# Mutating a minibinder against a HicB family nuclease

The target is an RNase H-like HicB family nuclease from Bacteroidota.

Target sequence: MKNYIKTDGLDNVLELQLNVLVFQQGDYYVAYCPSLNLSSYGDTIEEAKIGFDEVMEAYLEDCKENGSLHEDLIRNGWNINIQNHKKAEPPAMVELNIPAGSLRQQFNENWSVPIC

Starting binder sequence: PPPTVREILHRLLRRFRMPVLIRLVPPEELRERAAAAGSGAVPLESDDGVSLVIYPKRSGGRPRLRVLVSAPDGDPDEETVAELLRRAAERLAR

Co-folded model of the target and the binder:
Amino acid sequence: MKNYIKTDGLDNVLELQLNVLVFQQGDYYVAYCPSLNLSSYGDTIEEAKIGFDEVMEAYLEDCKENGSLHEDLIRNGWNINIQNHKKAEPPAMVELNIPAGSLRQQFNENWSVPIC
Amino acid sequence: PPPTVREILHRLLRRFRMPVLIRLVPPEELRERAAAAGSGAVPLESDDGVSLVIYPKRSGGRPRLRVLVSAPDGDPDEETVAELLRRAAERLAR
């Protein structure tokens, strides 16, 4: 049974653990988060990485405006542990759609998101 | 070959110098949000019912592009989204 986590503390914060891939596409770079299907772009690796934080901020703002974060996470296969009210676990396996041999960097980011 | 969604999103970033957020949303949500975005929104629909809207959104003094996509059942076909996005981007640039 898949359970939905409800946080009930005064600091209603959901922690998202994201894996981000930076890969080369022709003459530009993509910073790609498979678990949220979010991408940013840049002419250098650093530009793409900075852009990813901007796209992530836009994503979270959009979710806040529409009350859609939990629905979107469930739709993308995230598991929100009801016993750990403040953590969401990404899907165990996400199909990667990147060109062969294109990966340049991989890193993790943690985003703490207020839940309203 | 026609450009992919990623290639078009990169072209939009280069052209408008704005971060682009693309999201799949339910059809009723797309309709409501497109209406709320008003005359600045560029909506398109494919023959098989895939809908797309692109519009600028200002947040914290920074303009951003938002793209909302919906399909009548399930996830839209990548080639269909790319074609709609390409057409919408051309109209936005006018």

Every structure and every effect on binding described here comes from computation rather than experiment.

## Mutant 1: p.Leu9Arg and p.Arg23Met

Is this mutant predicted to outperform the starting binder, our first working design?

Result: No, it is predicted to underperform by a wide margin. In the starting binder, Leu9 on helix 1 rests against target Tyr41, while Arg23 on strand 1 lies against target Tyr59 and forms a salt bridge with target Asp72. The mutant cannot be placed reliably on the target. Adding charge at a hydrophobic contact and removing a charge pair could each hurt, but their effects are not separated here.

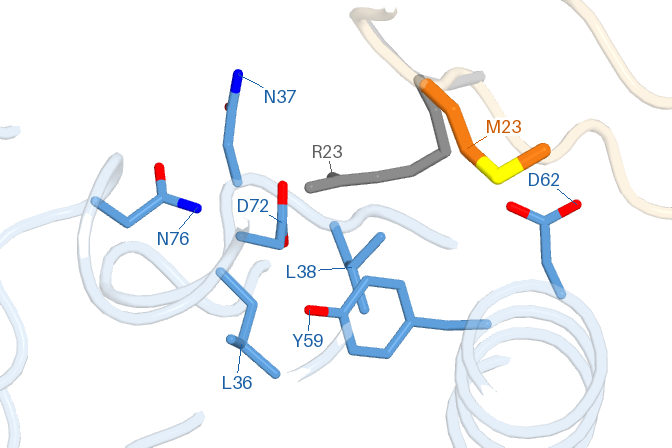
Binder p.Arg23Met, overlaid on the earlier pose near target Tyr59 and Asp72, with the old side chain gray, the new one orange and target residues blue. Only one of the repeated predictions is pictured each time, with dashes for its possible hydrogen bonds; the discussion ignores those that don't recur across predictions.

## Mutant 2: p.Leu13Gln

Is this mutant a stronger or weaker predicted binder than the working design?

Result: Stronger, by prediction. Leu13 on helix 1 makes only a nonpolar contact with target Tyr41. Glutamine keeps that contact and adds hydrogen bonds to target Ser40 and the Tyr41 backbone. Its amide probably suits a spot where the target strand offers polar partners beside an aromatic ring. This mutant becomes the working design.

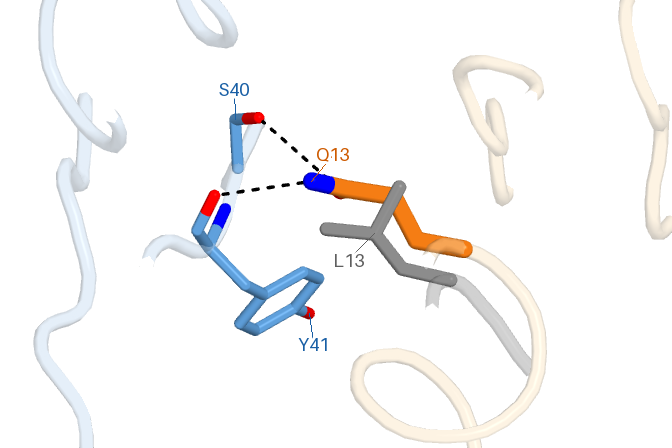
Binder p.Leu13Gln beside target Ser40 and Tyr41.

## Mutant 3: p.Glu7Ala and p.Leu9Ile

Do these mutations improve predicted recognition of the target?

Result: No, predicted recognition worsens. On helix 1, Ala7 keeps the backbone hydrogen bond to target Tyr28 but loses the close fit Glu7 has against that residue. Ile9 still touches target Tyr41, and binder Gln13 loses its bond to target Ser40. Either the shorter alanine or the differently branched isoleucine might loosen the helix's fit. Neither is kept.

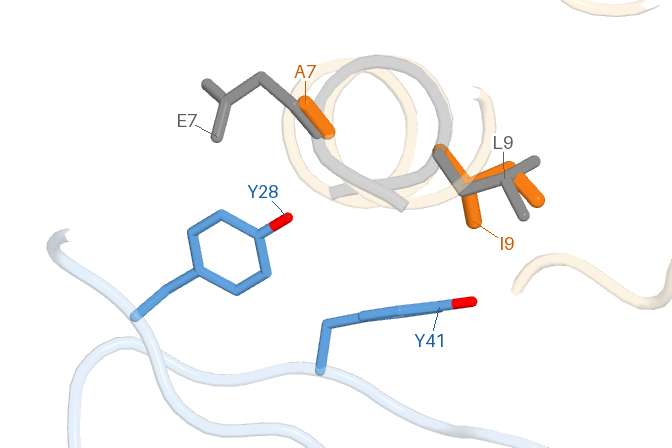
Binder p.Glu7Ala and p.Leu9Ile with target Tyr28 and Tyr41.

## Mutant 4: p.Leu9Glu

Is this mutant expected to outperform the working design at binding?

Result: No, it is expected to underperform badly. With glutamate replacing the leucine that meets target Tyr41, no dependable binding arrangement emerges. As the only mutation, it accounts for the drop, probably because a carboxylate is costly to shield from water against an aromatic surface. Leu9 stays.

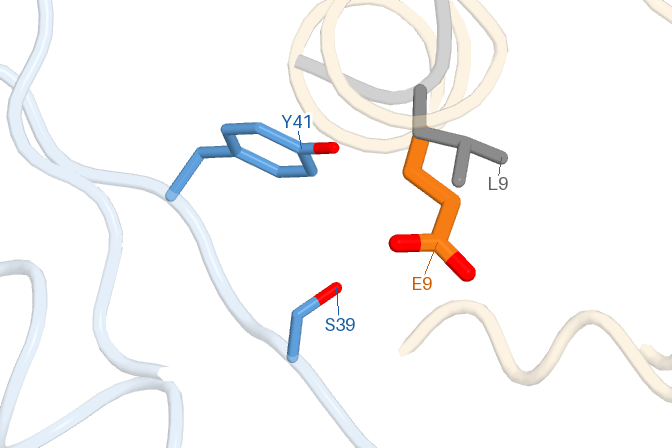
Binder p.Leu9Glu near target Ser39 and Tyr41.

## Mutant 5: p.Arg14Thr

Does this mutation make a stronger or weaker predicted binder?

Result: Neither, it is predicted to be about on par with the working design. Arg14 on helix 1 forms a salt bridge with Asp43 in a target loop, whereas the short threonine makes no lasting contact. The bridge appears dispensable, perhaps because water competes well for both charges. The working design is unchanged.

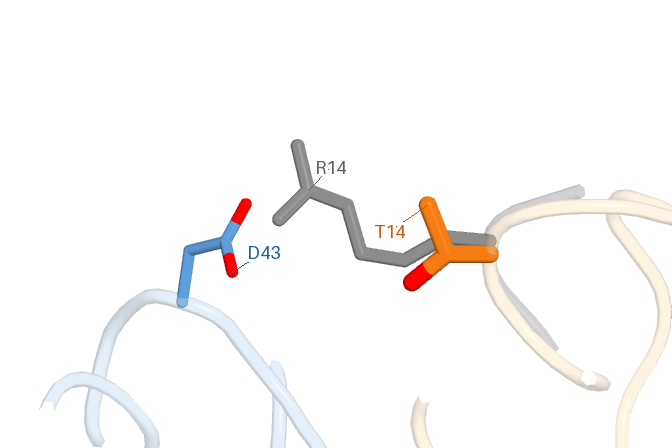
Binder p.Arg14Thr with target Asp43.

## Mutant 6: p.Leu21Asn and p.Arg33His

Does this pair confer better recognition of the target in the model?

Result: No, modelled recognition is far worse. Leu21 on strand 1 nestles against target Ala58, Tyr59 and Asp62, and Arg33 on helix 2 pairs with that same aspartate. The mutant has no convincing position on the target. Asparagine is a poor substitute for a hydrophobic anchor, and histidine is shorter than arginine and mostly neutral, so either could be responsible. Both are dropped.

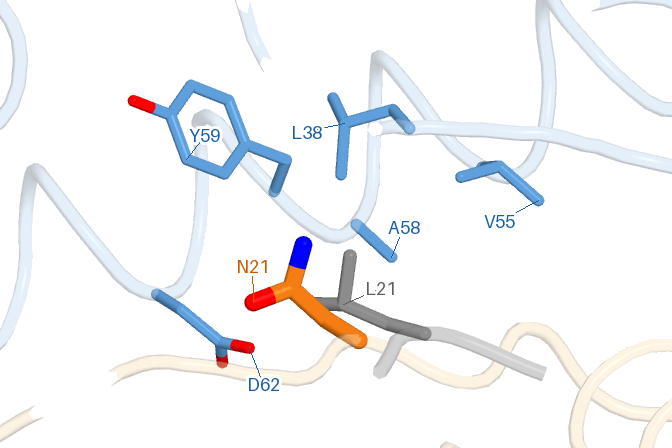
Binder p.Leu21Asn near target Ala58, Tyr59 and Asp62.

## Mutant 7: p.Arg94Gln

Is this mutant computed to outperform the working design?

Result: No, the two are computed to perform alike. Position 94 is the binder's last residue, and neither arginine nor glutamine holds a contact with the target, which likely explains why the charge matters so little. The mutation is not adopted.

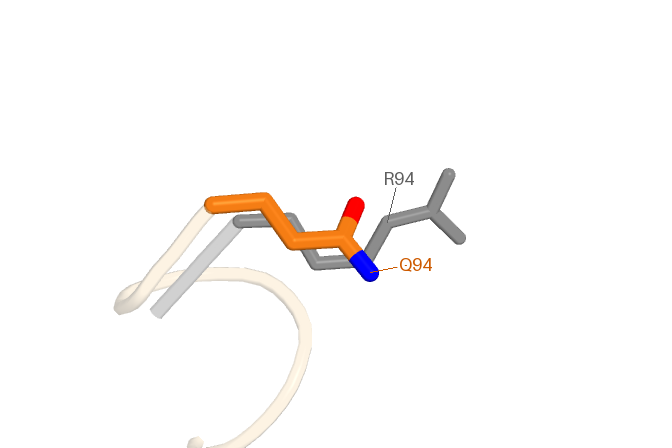
Binder p.Arg94Gln, with no target residue near enough to draw.

## Mutant 8: p.Arg6Ala and p.Lys57Tyr

Is this mutant expected to bind more strongly or more weakly than the working design?

Result: Much more weakly, by prediction. Arg6 on helix 1 lies against target Phe23 and Tyr41 and hydrogen-bonds to the backbone of target Asn97; alanine only grazes target Tyr28 and Tyr41. On strand 3, Tyr57 trades the salt bridge between Lys57 and target Glu65 for a faint touch on target Ala58. Binder Gln13 also loses its bond to target Ser40. Lost aromatic coverage and lost charge pairing are both plausible causes, and neither mutation is kept.

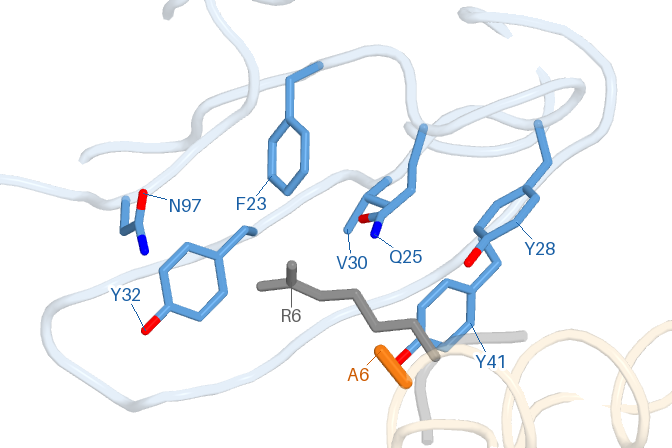
Binder p.Arg6Ala among target Phe23, Tyr28, Tyr41 and Asn97.

## Mutant 9: p.Arg14Tyr

Does this mutation improve computed recognition of the target?

Result: No, computed recognition worsens sharply. Tyrosine gives up the salt bridge to target Asp43 and finds no stable partner. Elsewhere, binder Pro19 loses contact with target Glu54, and binder Arg64 with target Glu57. Threonine also removes the Asp43 bridge, at no clear cost, so a likelier explanation is that the bulky ring disturbs how the binder sits. Arg14 remains.

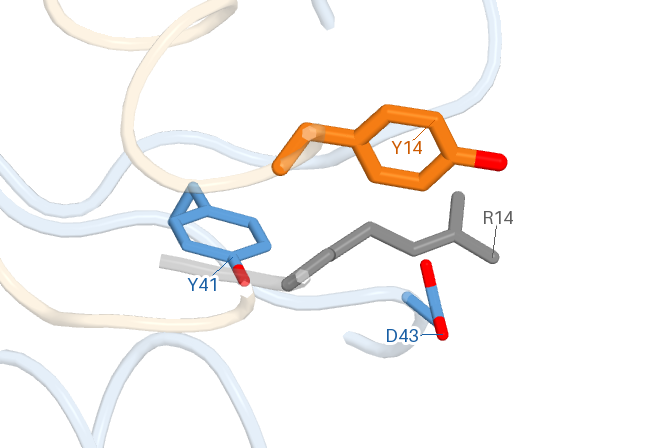
Binder p.Arg14Tyr near target Tyr41 and Asp43.

## Mutant 10: p.Arg6Leu and p.Arg64Leu

Is this mutant predicted to outperform the working design?

Result: Yes, it is predicted to outperform it. Leu6 retains the contacts with target Phe23 and Tyr41 but not the hydrogen bond to target Asn97. On strand 4, Leu64 exchanges arginine's salt bridges to target Glu57 and Glu61 for a close fit against target Glu54 and Val55.

Binder Leu21 now reaches target Val55 too, and binder Pro26 and Glu29 engage target Arg75. Binder Leu21 and Arg23 lose contacts with target Asp62, and binder Gln13 its bond to target Ser40. Better hydrophobic contact may outweigh these losses, though this comparison cannot divide the credit between the leucines. Both join Gln13 in the new working design.

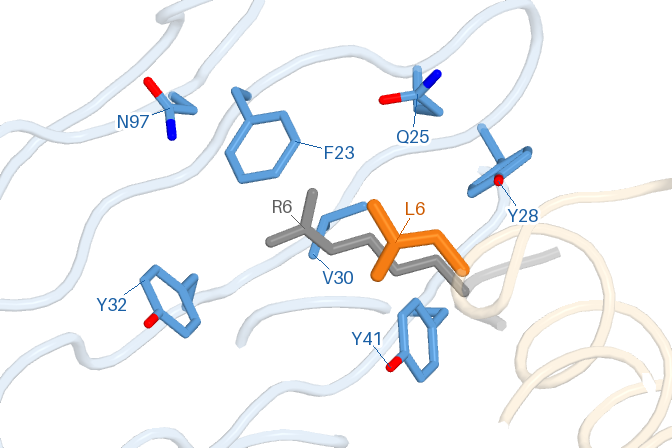
Binder p.Arg6Leu near target Phe23, Tyr41 and Asn97.

## Mutant 11: p.Leu9Glu and p.Met18Ala

Is this mutant a stronger or weaker modelled binder than the working design?

Result: Far weaker in the model. Glu9 hydrogen-bonds to target Ser39 instead of leaning on target Tyr41, while loop position 18 has no persistent target contact before or after. The binder shifts: its Leu6 leaves target Tyr41 for Tyr32 and Ser39, and its Pro26 and Lys57 lose target Arg75 and Asp62, respectively. Glu9 is a suspect given mutant 4, but Ala18 may contribute. Both are discarded.

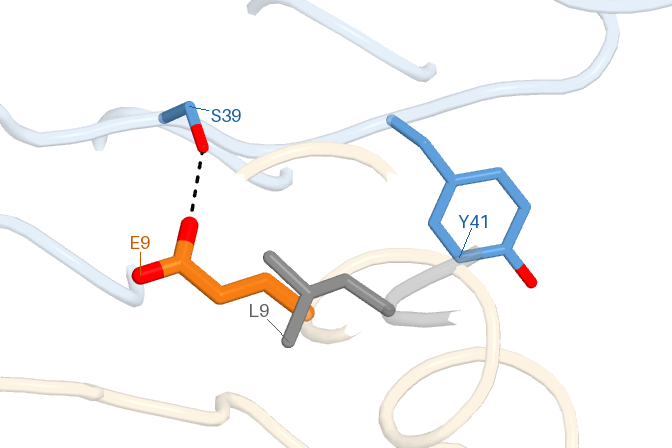
Binder p.Leu9Glu with target Ser39 and Tyr41.

## Mutant 12: p.Ser59Asn

Does this mutation confer improved predicted recognition?

Result: No, predicted recognition is essentially unaffected. Ser59 on strand 3 touches target Ala58 and hydrogen-bonds to target Glu61. Asparagine simply rests against Glu61, suggesting that the hydrogen bond adds little or that the new contact compensates. The working design keeps serine.

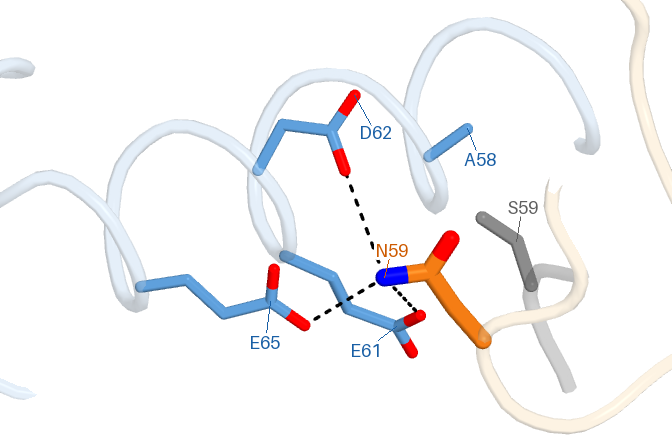
Binder p.Ser59Asn beside target Ala58 and Glu61.

## Mutant 13: p.Leu64Arg

Is restoring this arginine expected to outperform the working design?

Result: No, it is expected to underperform. Arg64 bridges to target Glu57, hydrogen-bonds to the target's Glu54 backbone and touches target Ala58, but leucine's contact with target Val55 is gone. Binder Leu21 also loses Val55, and binder Pro26 leaves target Arg75, although binder Arg23 gains bonds to the target backbone.

This reversal isolates position 64: with Leu6 present, leucine is favored here, probably because covering Val55 is worth more than the extra polar bonds. Leu64 stays.

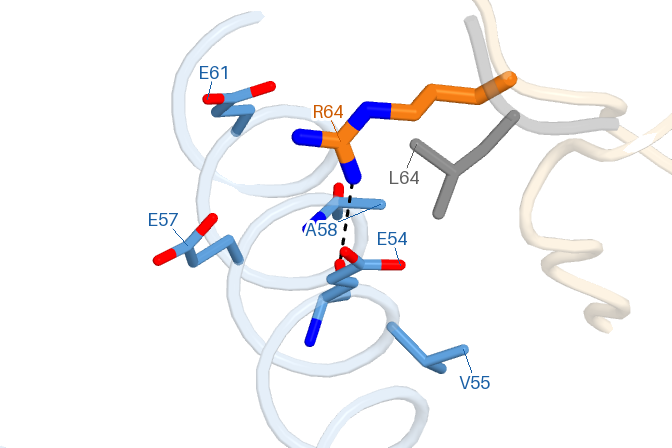
Binder p.Leu64Arg near target Glu54, Val55, Glu57 and Ala58.

## Mutant 14: p.Leu9Glu

Does this mutation alone make the current working design a stronger or weaker predicted binder?

Result: Much weaker, by prediction. Glu9 again swaps target Tyr41 for a hydrogen bond to target Ser39, and the binder moves. Its Leu6, Leu21 and Pro26 lose target Tyr41, Ala58 and Arg75, respectively. One new hydrogen bond apparently cannot replace a leucine that helps seat the whole interface, so the mutation is rejected.

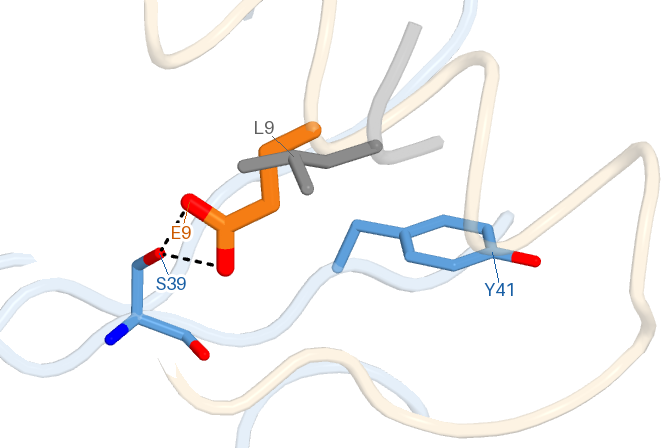
Binder p.Leu9Glu alongside target Ser39 and Tyr41.

## Mutant 15: p.Met18Ala

Does this mutation alone improve modelled recognition?

Result: No, modelled recognition worsens greatly. Neither residue holds a target contact, yet the binder repositions. Its Arg23 loses target Tyr59 and its Ser59 loses target Ala58 and Glu61, while its Pro19 and Arg62 gain target Val55 and Glu57, respectively. Direct contacts do not explain this; methionine may support the loop between helix 1 and strand 1. Each mutation in mutant 11 is thus damaging by itself, and Met18 stays.

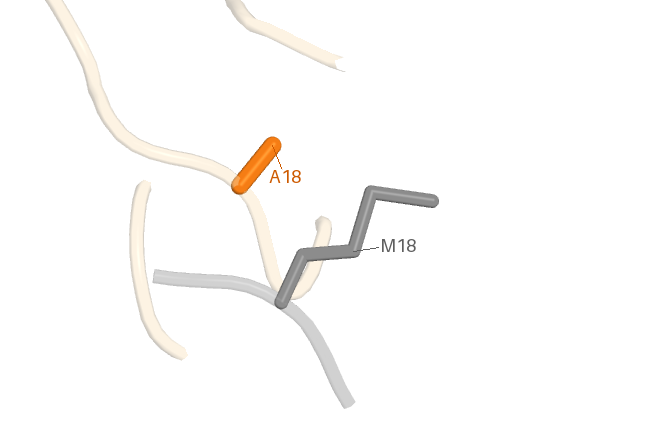
Binder p.Met18Ala, with no target residue close enough to show.

## Mutant 16: p.Arg23Trp and p.Glu29Tyr

Is this mutant predicted to outperform the working design at binding?

Result: No, it is predicted to fall far short. Binder Arg23 touches target Tyr59 and pairs with target Asp72, despite the like charge of target Arg75 nearby. Glu29 on helix 2 pairs with that Arg75 and hydrogen-bonds to target Asn66. With both replaced, the binder's placement becomes uncertain. Lost salt bridges or crowding by the rings could be responsible, and neither mutation can be singled out. Both are dropped.

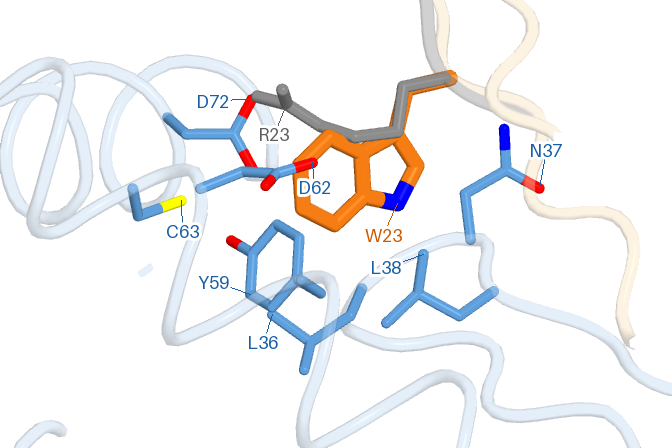
Binder p.Arg23Trp, overlaid on the earlier pose near target Tyr59, Asp62 and Asp72.

## The final design

The best design is mutant 10, carrying p.Arg6Leu, p.Leu13Gln and p.Arg64Leu. It is predicted to bind far better than the starting binder, and its interface is modelled with confidence.

Final binder sequence: PPPTVLEILHRLQRRFRMPVLIRLVPPEELRERAAAAGSGAVPLESDDGVSLVIYPKRSGGRPLLRVLVSAPDGDPDEETVAELLRRAAERLAR

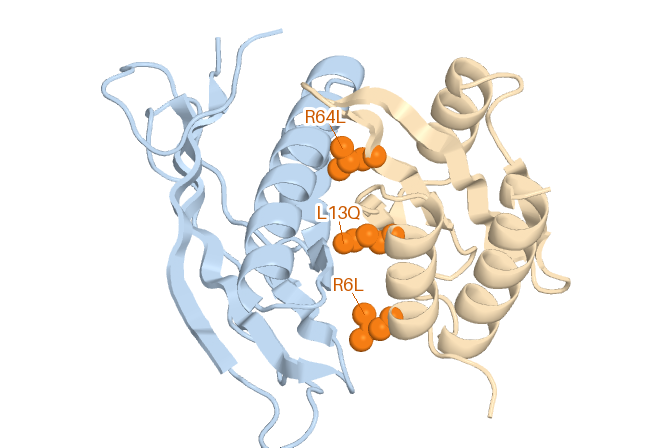
The final complex, with the target pale blue, the binder pale orange and the side chains that differ from the start as orange spheres.

## What this target wants

The predictions favor covering two hydrophobic patches. Around target Phe23, Tyr28 and Tyr41, binder helix 1 supplies Leu6, Leu9 and His10, along with Gln13, whose amide bonds to the Tyr41 backbone. Leucine is best supported at position 9, while Leu6 is never tested against arginine on its own. Around target Val55, Ala58 and Tyr59, the favored cover is binder Leu21 and Leu64, with leucine beating arginine at 64 despite nearby glutamates.

Complementary charges accompany these patches: binder Arg23 meets target Asp72, binder Glu29 meets target Arg75, and binder Lys57, Arg62 and Arg66 meet the acidic target helix. None is isolated as essential, but every mutant altering position 23, 29, 33 or 57 fares poorly.

The predictions tolerate threonine at binder position 14, asparagine at 59 and glutamine at 94. They argue against charge at 9, a bulky ring at 14, and trimming Met18 to alanine, even though that residue makes no lasting contact with the target.